User: My target is a phage protein from Paenibacillaceae, possibly just one domain: MSDFTVIFTDDTELAEHEAVNKGYRNDVFVKIQEDYYNLKVYDIVRLKQDFESEVEAYGYYSVEPNLVLVTEVSTDNVMKIIAQLYEDGYFHHLKPVDKKIFDLV

My starting binder is a nanobody: QVQLVETGGGLVQPGGSLRLSCTASGFRFSTNWMTWYRQAPGKQRELVAVITPSGSKTNYTDSVRGRFTISRDNTKNMVYLQMNSLKPEDTAVYYCNVITGDSWGQGTQVTVSS

The two are predicted to dock like this:
């Protein structure tokens, strides 16, 4: 059914526990055909903290196109959200990352 | 607006060492994967090294593995490239970037001459 693959580059139980506690996860990649997309996944609590910190320091917070706000940064919820984003055509508007980063093993 | 400033390049003999620095601003540094690229004259820009947002994992192109070390300091918004055992083929302009970035700094020239 799905034409995409989700890759967590740090897929340990410790990494998931830390992601839920921190309210963000940056090791999320979505492969669609030969292209790879990076997502920055936040819950609202952590995004608010980062917003306040950045505005205090620099006067603004620049929202990147690959930022996704979710209710919880758990693997199951992130997988569900990515499936919905794929169906909604979200990745059409993102620039893929250099896939050579995955050749560096 | 993304700003990347690379420093630390220079002229060095084969077998020597250099440490490159990259100061980054205009994006949320601590949540982004960072990279080093290099571009030799007449060649395409090539990926050299990559580091995770936390700094917990790194990876390298085969030609530099074991000689180069990427690191970061999220408190200073800085990325580093320690280059040891330098060879003439490492001669290039070195650039840092965020993995989603499409703009580049001026780079820093590394020249290794025998």

How does it sit?

Expert: The interfaces are generated by a model and the binding effects predicted from them, not measured. Numbering is sequential, not an antibody scheme.

In CDR1, R28 forms salt bridges with target D50 and E54, T31 hydrogen-bonds to target N26 and K40, and W33 lies against target T9 and F29. CDR2's V50 and N59 join framework L47 around target L104. In CDR3, I99 meets target F29, N38 and V97.

User: For the first round, does W33Y reduce binding?

Expert: Yes, predicted binding drops. Tyrosine still touches target F29 and hydrogen-bonds to T9, but loses tryptophan's packing on T9 and its bond to the N26 backbone. The larger ring probably fits better. The starting design remains the parent, the best so far, on which each round builds.

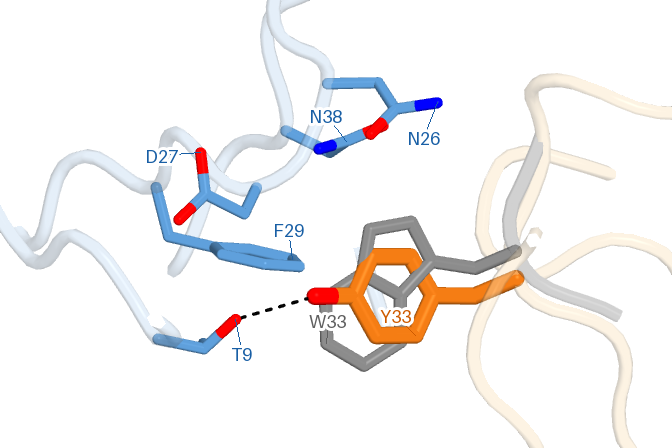
W33Y near target T9, N26 and F29, with the old side chain gray, the new one orange and target residues blue. Here and below, any dashes link polar atoms that lie close in one sampled model; a bond that most other predictions lack is treated as absent in the text.

User: How do R28T, T31I and N59E together alter recognition?

Expert: Predicted recognition worsens. T28 loses the salt bridges to target D50 and E54, I31 rests against target Y24 and Y42 without threonine's hydrogen bonds, and E59 loses the bond to target L104. Binder Q1 gains one to target Y60. The polar losses may add up, but no mutation is isolated.

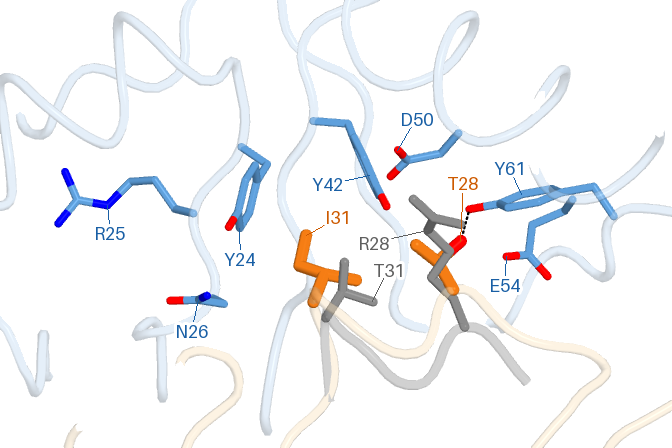
R28T and T31I near target Y24, Y42, D50 and E54.

User: I'm worried V50F, N59L and D102Q might wreck binding. Should I be?

Expert: Yes, binding is predicted to worsen sharply, with no reliable placement on the target. In the parent, V50 and N59 touch target L104, and D102 touches target K95. Crowding or a lost charge could be responsible.

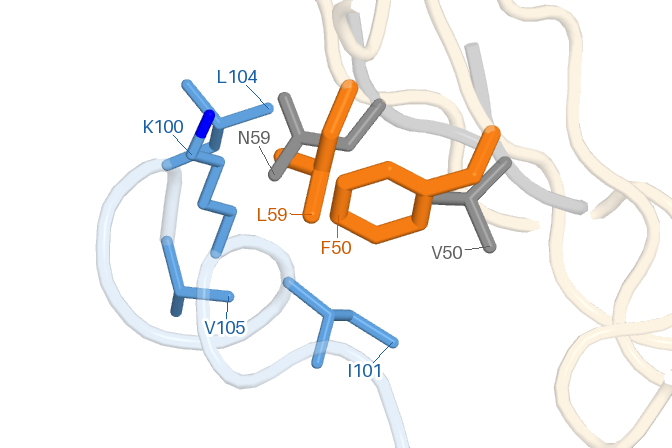
N59L and V50F near target I101, L104 and V105.

User: Is binding diminished in the P53T variant?

Expert: No, it is predicted to be undiminished. Threonine leans on target N26 as proline does, so proline's rigidity seems dispensable. The parent stays.

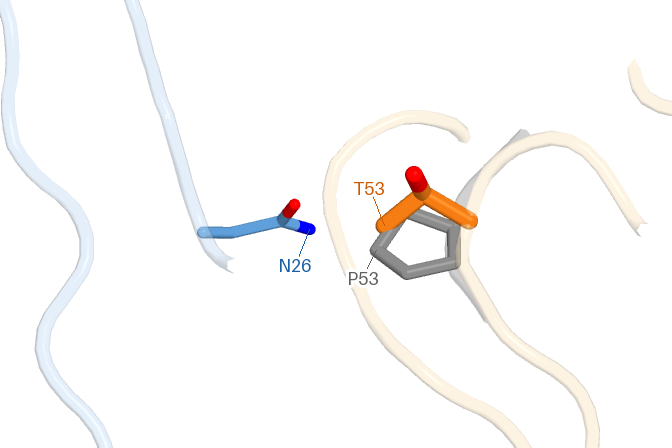
P53T beside target N26.

User: I'm tempted to drop the variant with G26R, R28P and I99V. Would I miss a better binder?

Expert: No, it should bind about the same, so the parent stays. P28 touches target D50, E54 and Y61 without arginine's salt bridges, while V99 trades target F29 for I101. New contacts, including R26 against target Y58 and a backbone bond from F27 to target E54, may compensate.

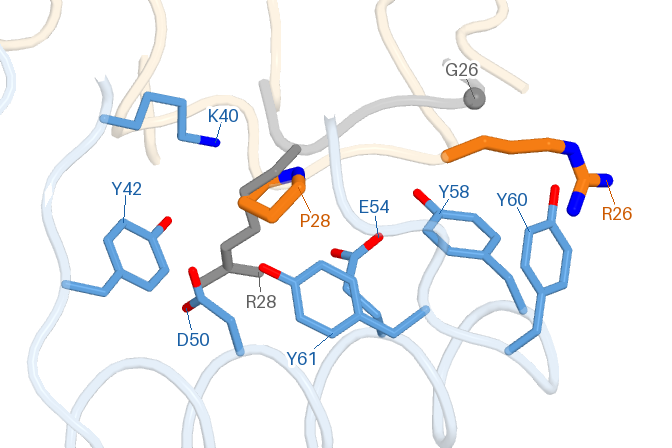
R28P and G26R near target D50, E54, Y58 and Y61.

User: Briefly: T31V, I99D and D102N, and binding?

Expert: They impair it severely in the prediction, leaving no dependable pose. V31 lacks the hydroxyl for bonding to target K40, N102 removes a charge beside target K95, and D99 puts a charge where isoleucine meets hydrophobic target F29 and V97. Any could contribute.

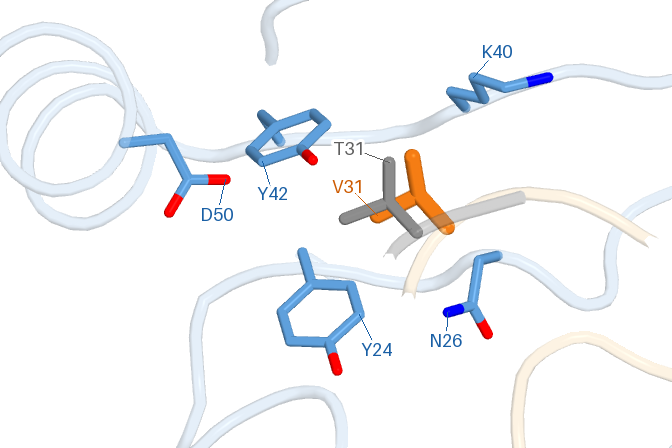
T31V near target Y24, N26 and K40.

User: Does combining N32Y, I99D and T100G reduce binding?

Expert: Yes, predicted binding falls steeply, and the pose is again uncertain. The parent's N32 and T100 only graze the target. I99D appears in both this round and the previous one, making a buried charge a suspect, though it never appears alone.

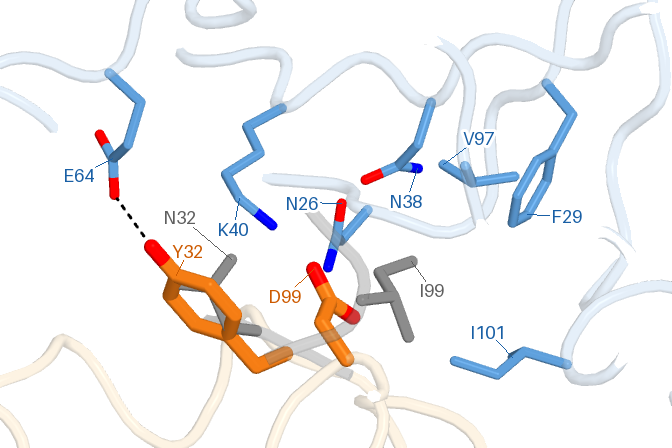
I99D and N32Y near target F29, K40, E64 and V97.

User: How does W33L alter recognition?

Expert: Predicted recognition becomes much worse, with no convincing pose. Leucine is hydrophobic but lacks the broad ring that spans target T9 and F29, and its side chain cannot hydrogen-bond to N26. Greasiness alone appears insufficient.

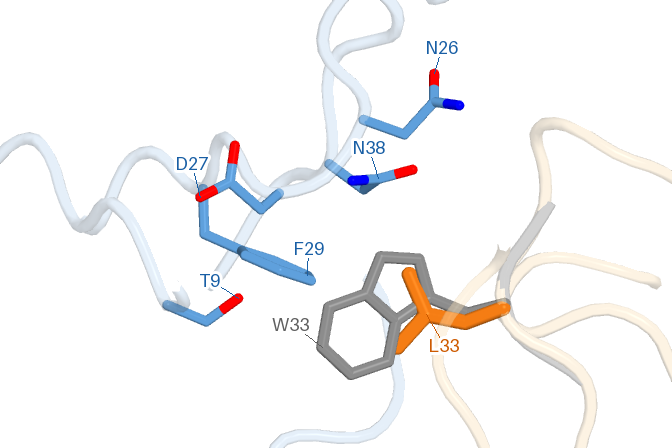
W33L laid onto the parent's pose, near target T9, N26 and F29.

User: Should I worry about F27K, P53Y and N59S together?

Expert: No, they should enhance binding, and this becomes the parent. F27 only brushes target E64, whereas K27 meets target Y58 and hydrogen-bonds to Y60. Y53 extends proline's contact with target N26 across Y24 and R25. S59 still touches target L104 but loses its hydrogen bond, and R28 shifts from target D50 toward E64. The credit cannot be divided from this round.

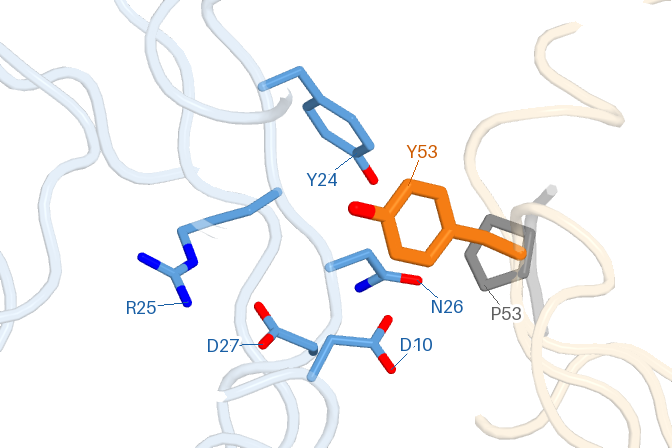
P53Y near target Y24, R25 and N26.

User: Is binding diminished with S54D?

Expert: No, predicted binding is about the same. Neither serine nor aspartate makes a lasting target contact, so the charge probably faces solvent. The mutation isn't kept.

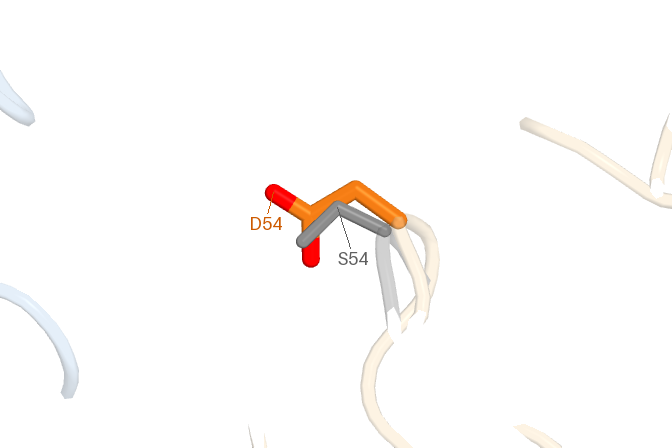
S54D, with no target residue close enough to be drawn.

User: Would dropping Y53Q from the panel mean missing a better binder?

Expert: No, drop it; predicted binding declines sharply. Tyrosine covers target Y24, R25 and N26, while glutamine only skims N26. The flat ring seems to supply packing that a flexible amide cannot.

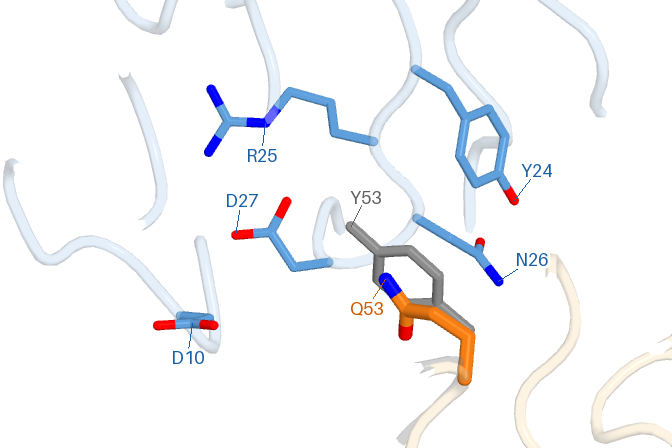
Y53Q near target Y24, R25 and N26.

User: Briefly: K27M, W33V and K57Y?

Expert: They greatly impair predicted binding. M27 loses target Y60. V33 keeps a backbone bond to target N26 but gives up tryptophan's packing. Y57 touches target T9, losing lysine's hydrogen bond there and its salt bridge to D10. Earlier rounds cast suspicion on W33V, but all three may matter.

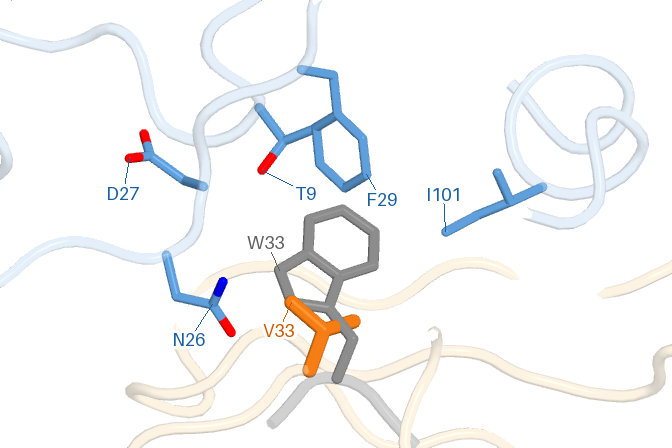
W33V near target T9, N26, F29 and I101.

User: Does S56A reduce binding?

Expert: No, predicted binding holds. Serine is only just in reach of target D10 and alanine makes no stable contact, so little is lost. The parent stays.

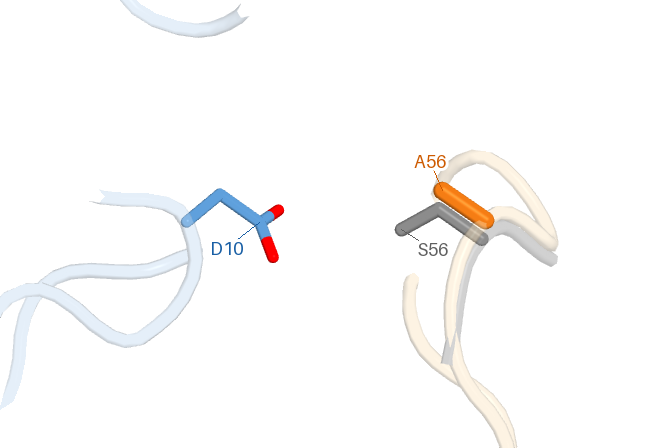
S56A near target D10.

User: How does Y53N alter recognition?

Expert: It worsens in the prediction. Asparagine only grazes target Y24 and N26, again suggesting that the ring's coverage matters. The contacts don't explain why it costs less than glutamine.

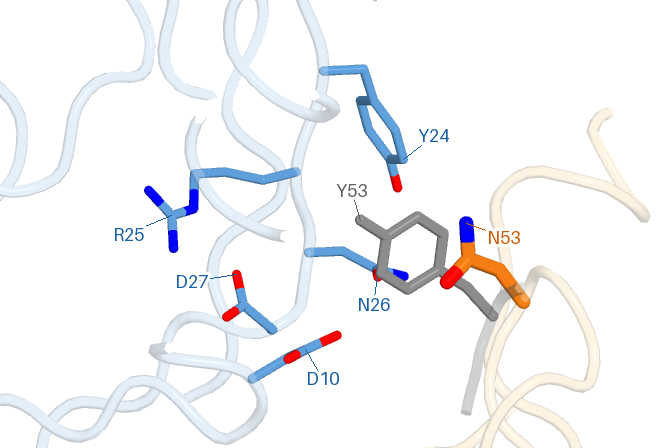
Y53N near target Y24, R25 and N26.

User: I'm worried N32S might wreck binding. Should I be?

Expert: No, it should enhance it, and it joins the parent. Both residues hydrogen-bond to target K40, while binder K27 and R28 actually lose some contacts. Smaller serine may fit more easily, but the contacts don't account for the gain.

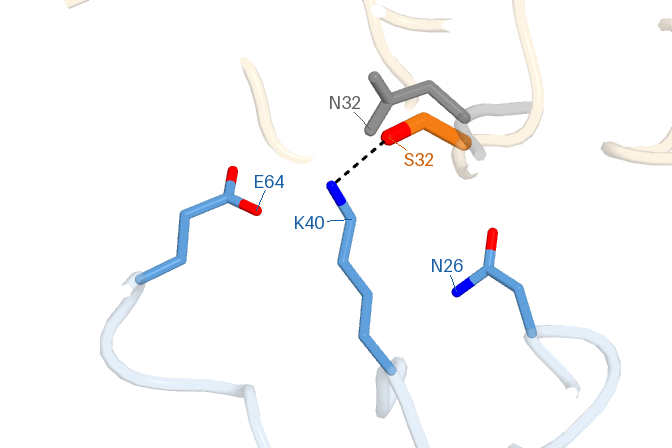
N32S near target N26, K40 and E64.

User: With S32 in place, is binding diminished in the Y53Q variant?

Expert: Yes, predicted binding is greatly diminished. Tyrosine's contact with target Y24 through D27 shrinks to a light touch on N26 and D27, and binder W33 loses a backbone bond to target N26. The preference for tyrosine holds in both parents.

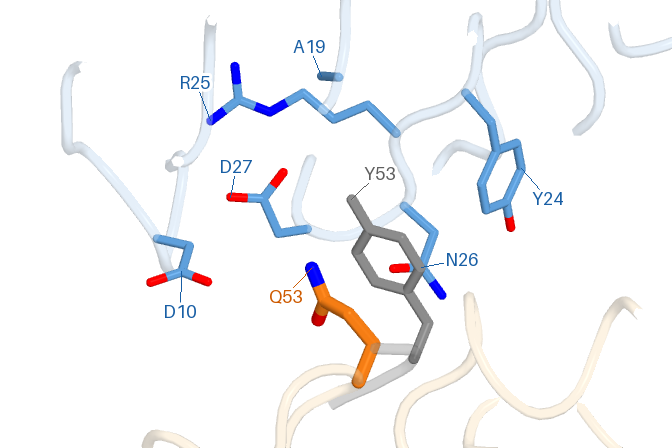
Y53Q near target Y24, R25, N26 and D27.

User: I'm tempted to drop K57F. Would I miss a better binder?

Expert: No, drop it; predicted binding declines. Phenylalanine trades lysine's hydrogen bond to the target T9 backbone for contact with V105, and binder W33 and V50 lose target I101. A positive hydrogen-bond donor probably suits this spot beside acidic target D10.

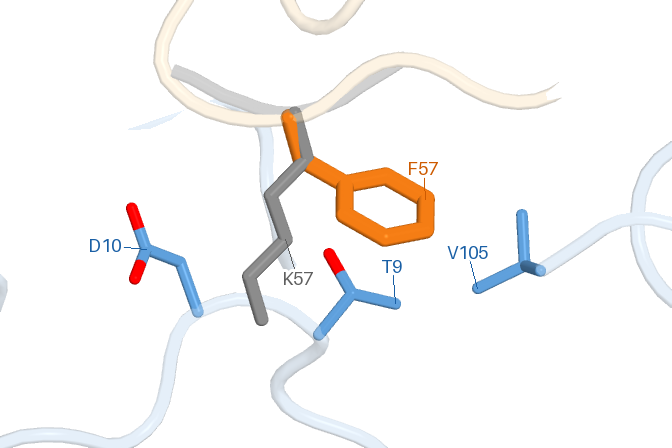
K57F near target T9, D10 and V105.

User: Briefly: S56N and binding?

Expert: It improves predicted binding and is carried forward. Serine hardly reaches target D10, whereas the longer asparagine hydrogen-bonds to it. That would also explain why alanine changes little: serine has no such bond to lose.

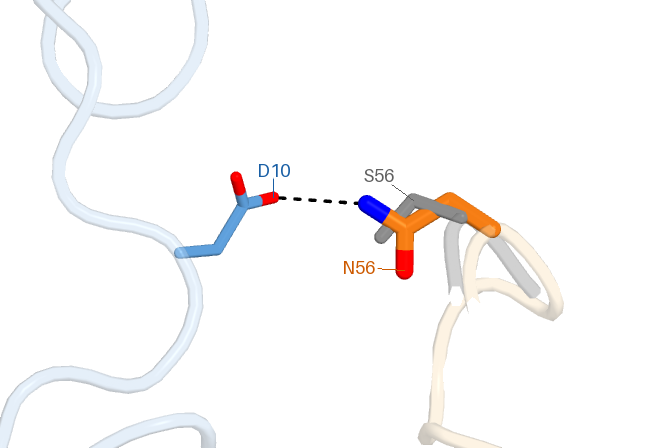
S56N near target D10.

User: Do G26N, T31Y and Y53P together reduce binding?

Expert: Yes, the predicted loss is large. N26 in the binder makes no persistent contact. Y31 gains hydrogen bonds to target R46 and D50, but both it and S32 lose target K40. P53 touches only target N26. Losing Y53 plausibly contributes, though it isn't isolated here.

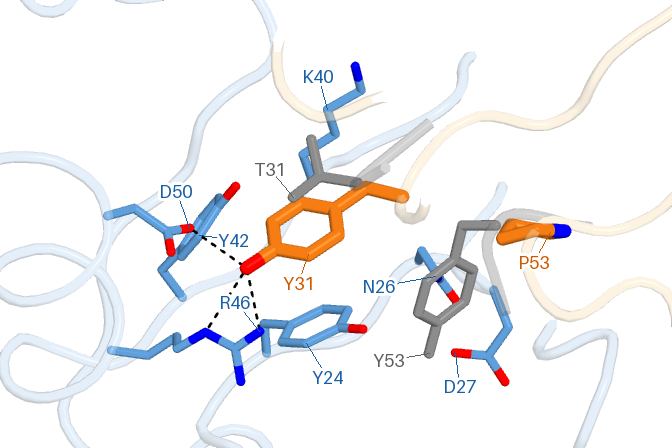
T31Y and Y53P near target Y24, N26, K40, R46 and D50.

User: Which design comes out best?

Expert: The one carrying F27K, N32S, P53Y, S56N and N59S. It has a confidently modelled interface and is predicted to bind far better than the start: QVQLVETGGGLVQPGGSLRLSCTASGKRFSTSWMTWYRQAPGKQRELVAVITYSGNKTSYTDSVRGRFTISRDNTKNMVYLQMNSLKPEDTAVYYCNVITGDSWGQGTQVTVSS

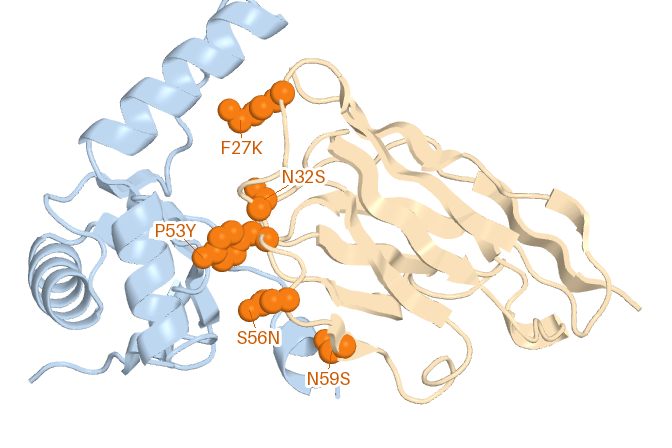
The final complex, with the target pale blue, the binder pale orange and side chains that differ from the start as orange spheres.

User: So what does this target want from a binder?

Expert: The predictions favor two aromatic anchors: W33 against target T9, N26, F29 and I101, and Y53 across target Y24 through D27. Around them they favor well-placed polar groups: small S32 bonding to target K40, N56 reaching target D10, and K57 bonding to the target T9 backbone.

Other positions rest on contacts or combined mutations, so are less certain. Hydrophobic L47, V50 and I99 cover target F29, V97, I101 and L104. T31 bonds to target K40, K27 to the target S62 backbone, and R28 and D102 pair with target E54 and K95, although R28 can be replaced in one combination without predicted loss. Position 54 tolerates aspartate.

The predictions argue against shrinking W33, replacing Y53 with an amide, putting an aromatic ring at 57 and, more tentatively, placing a negative charge at 99.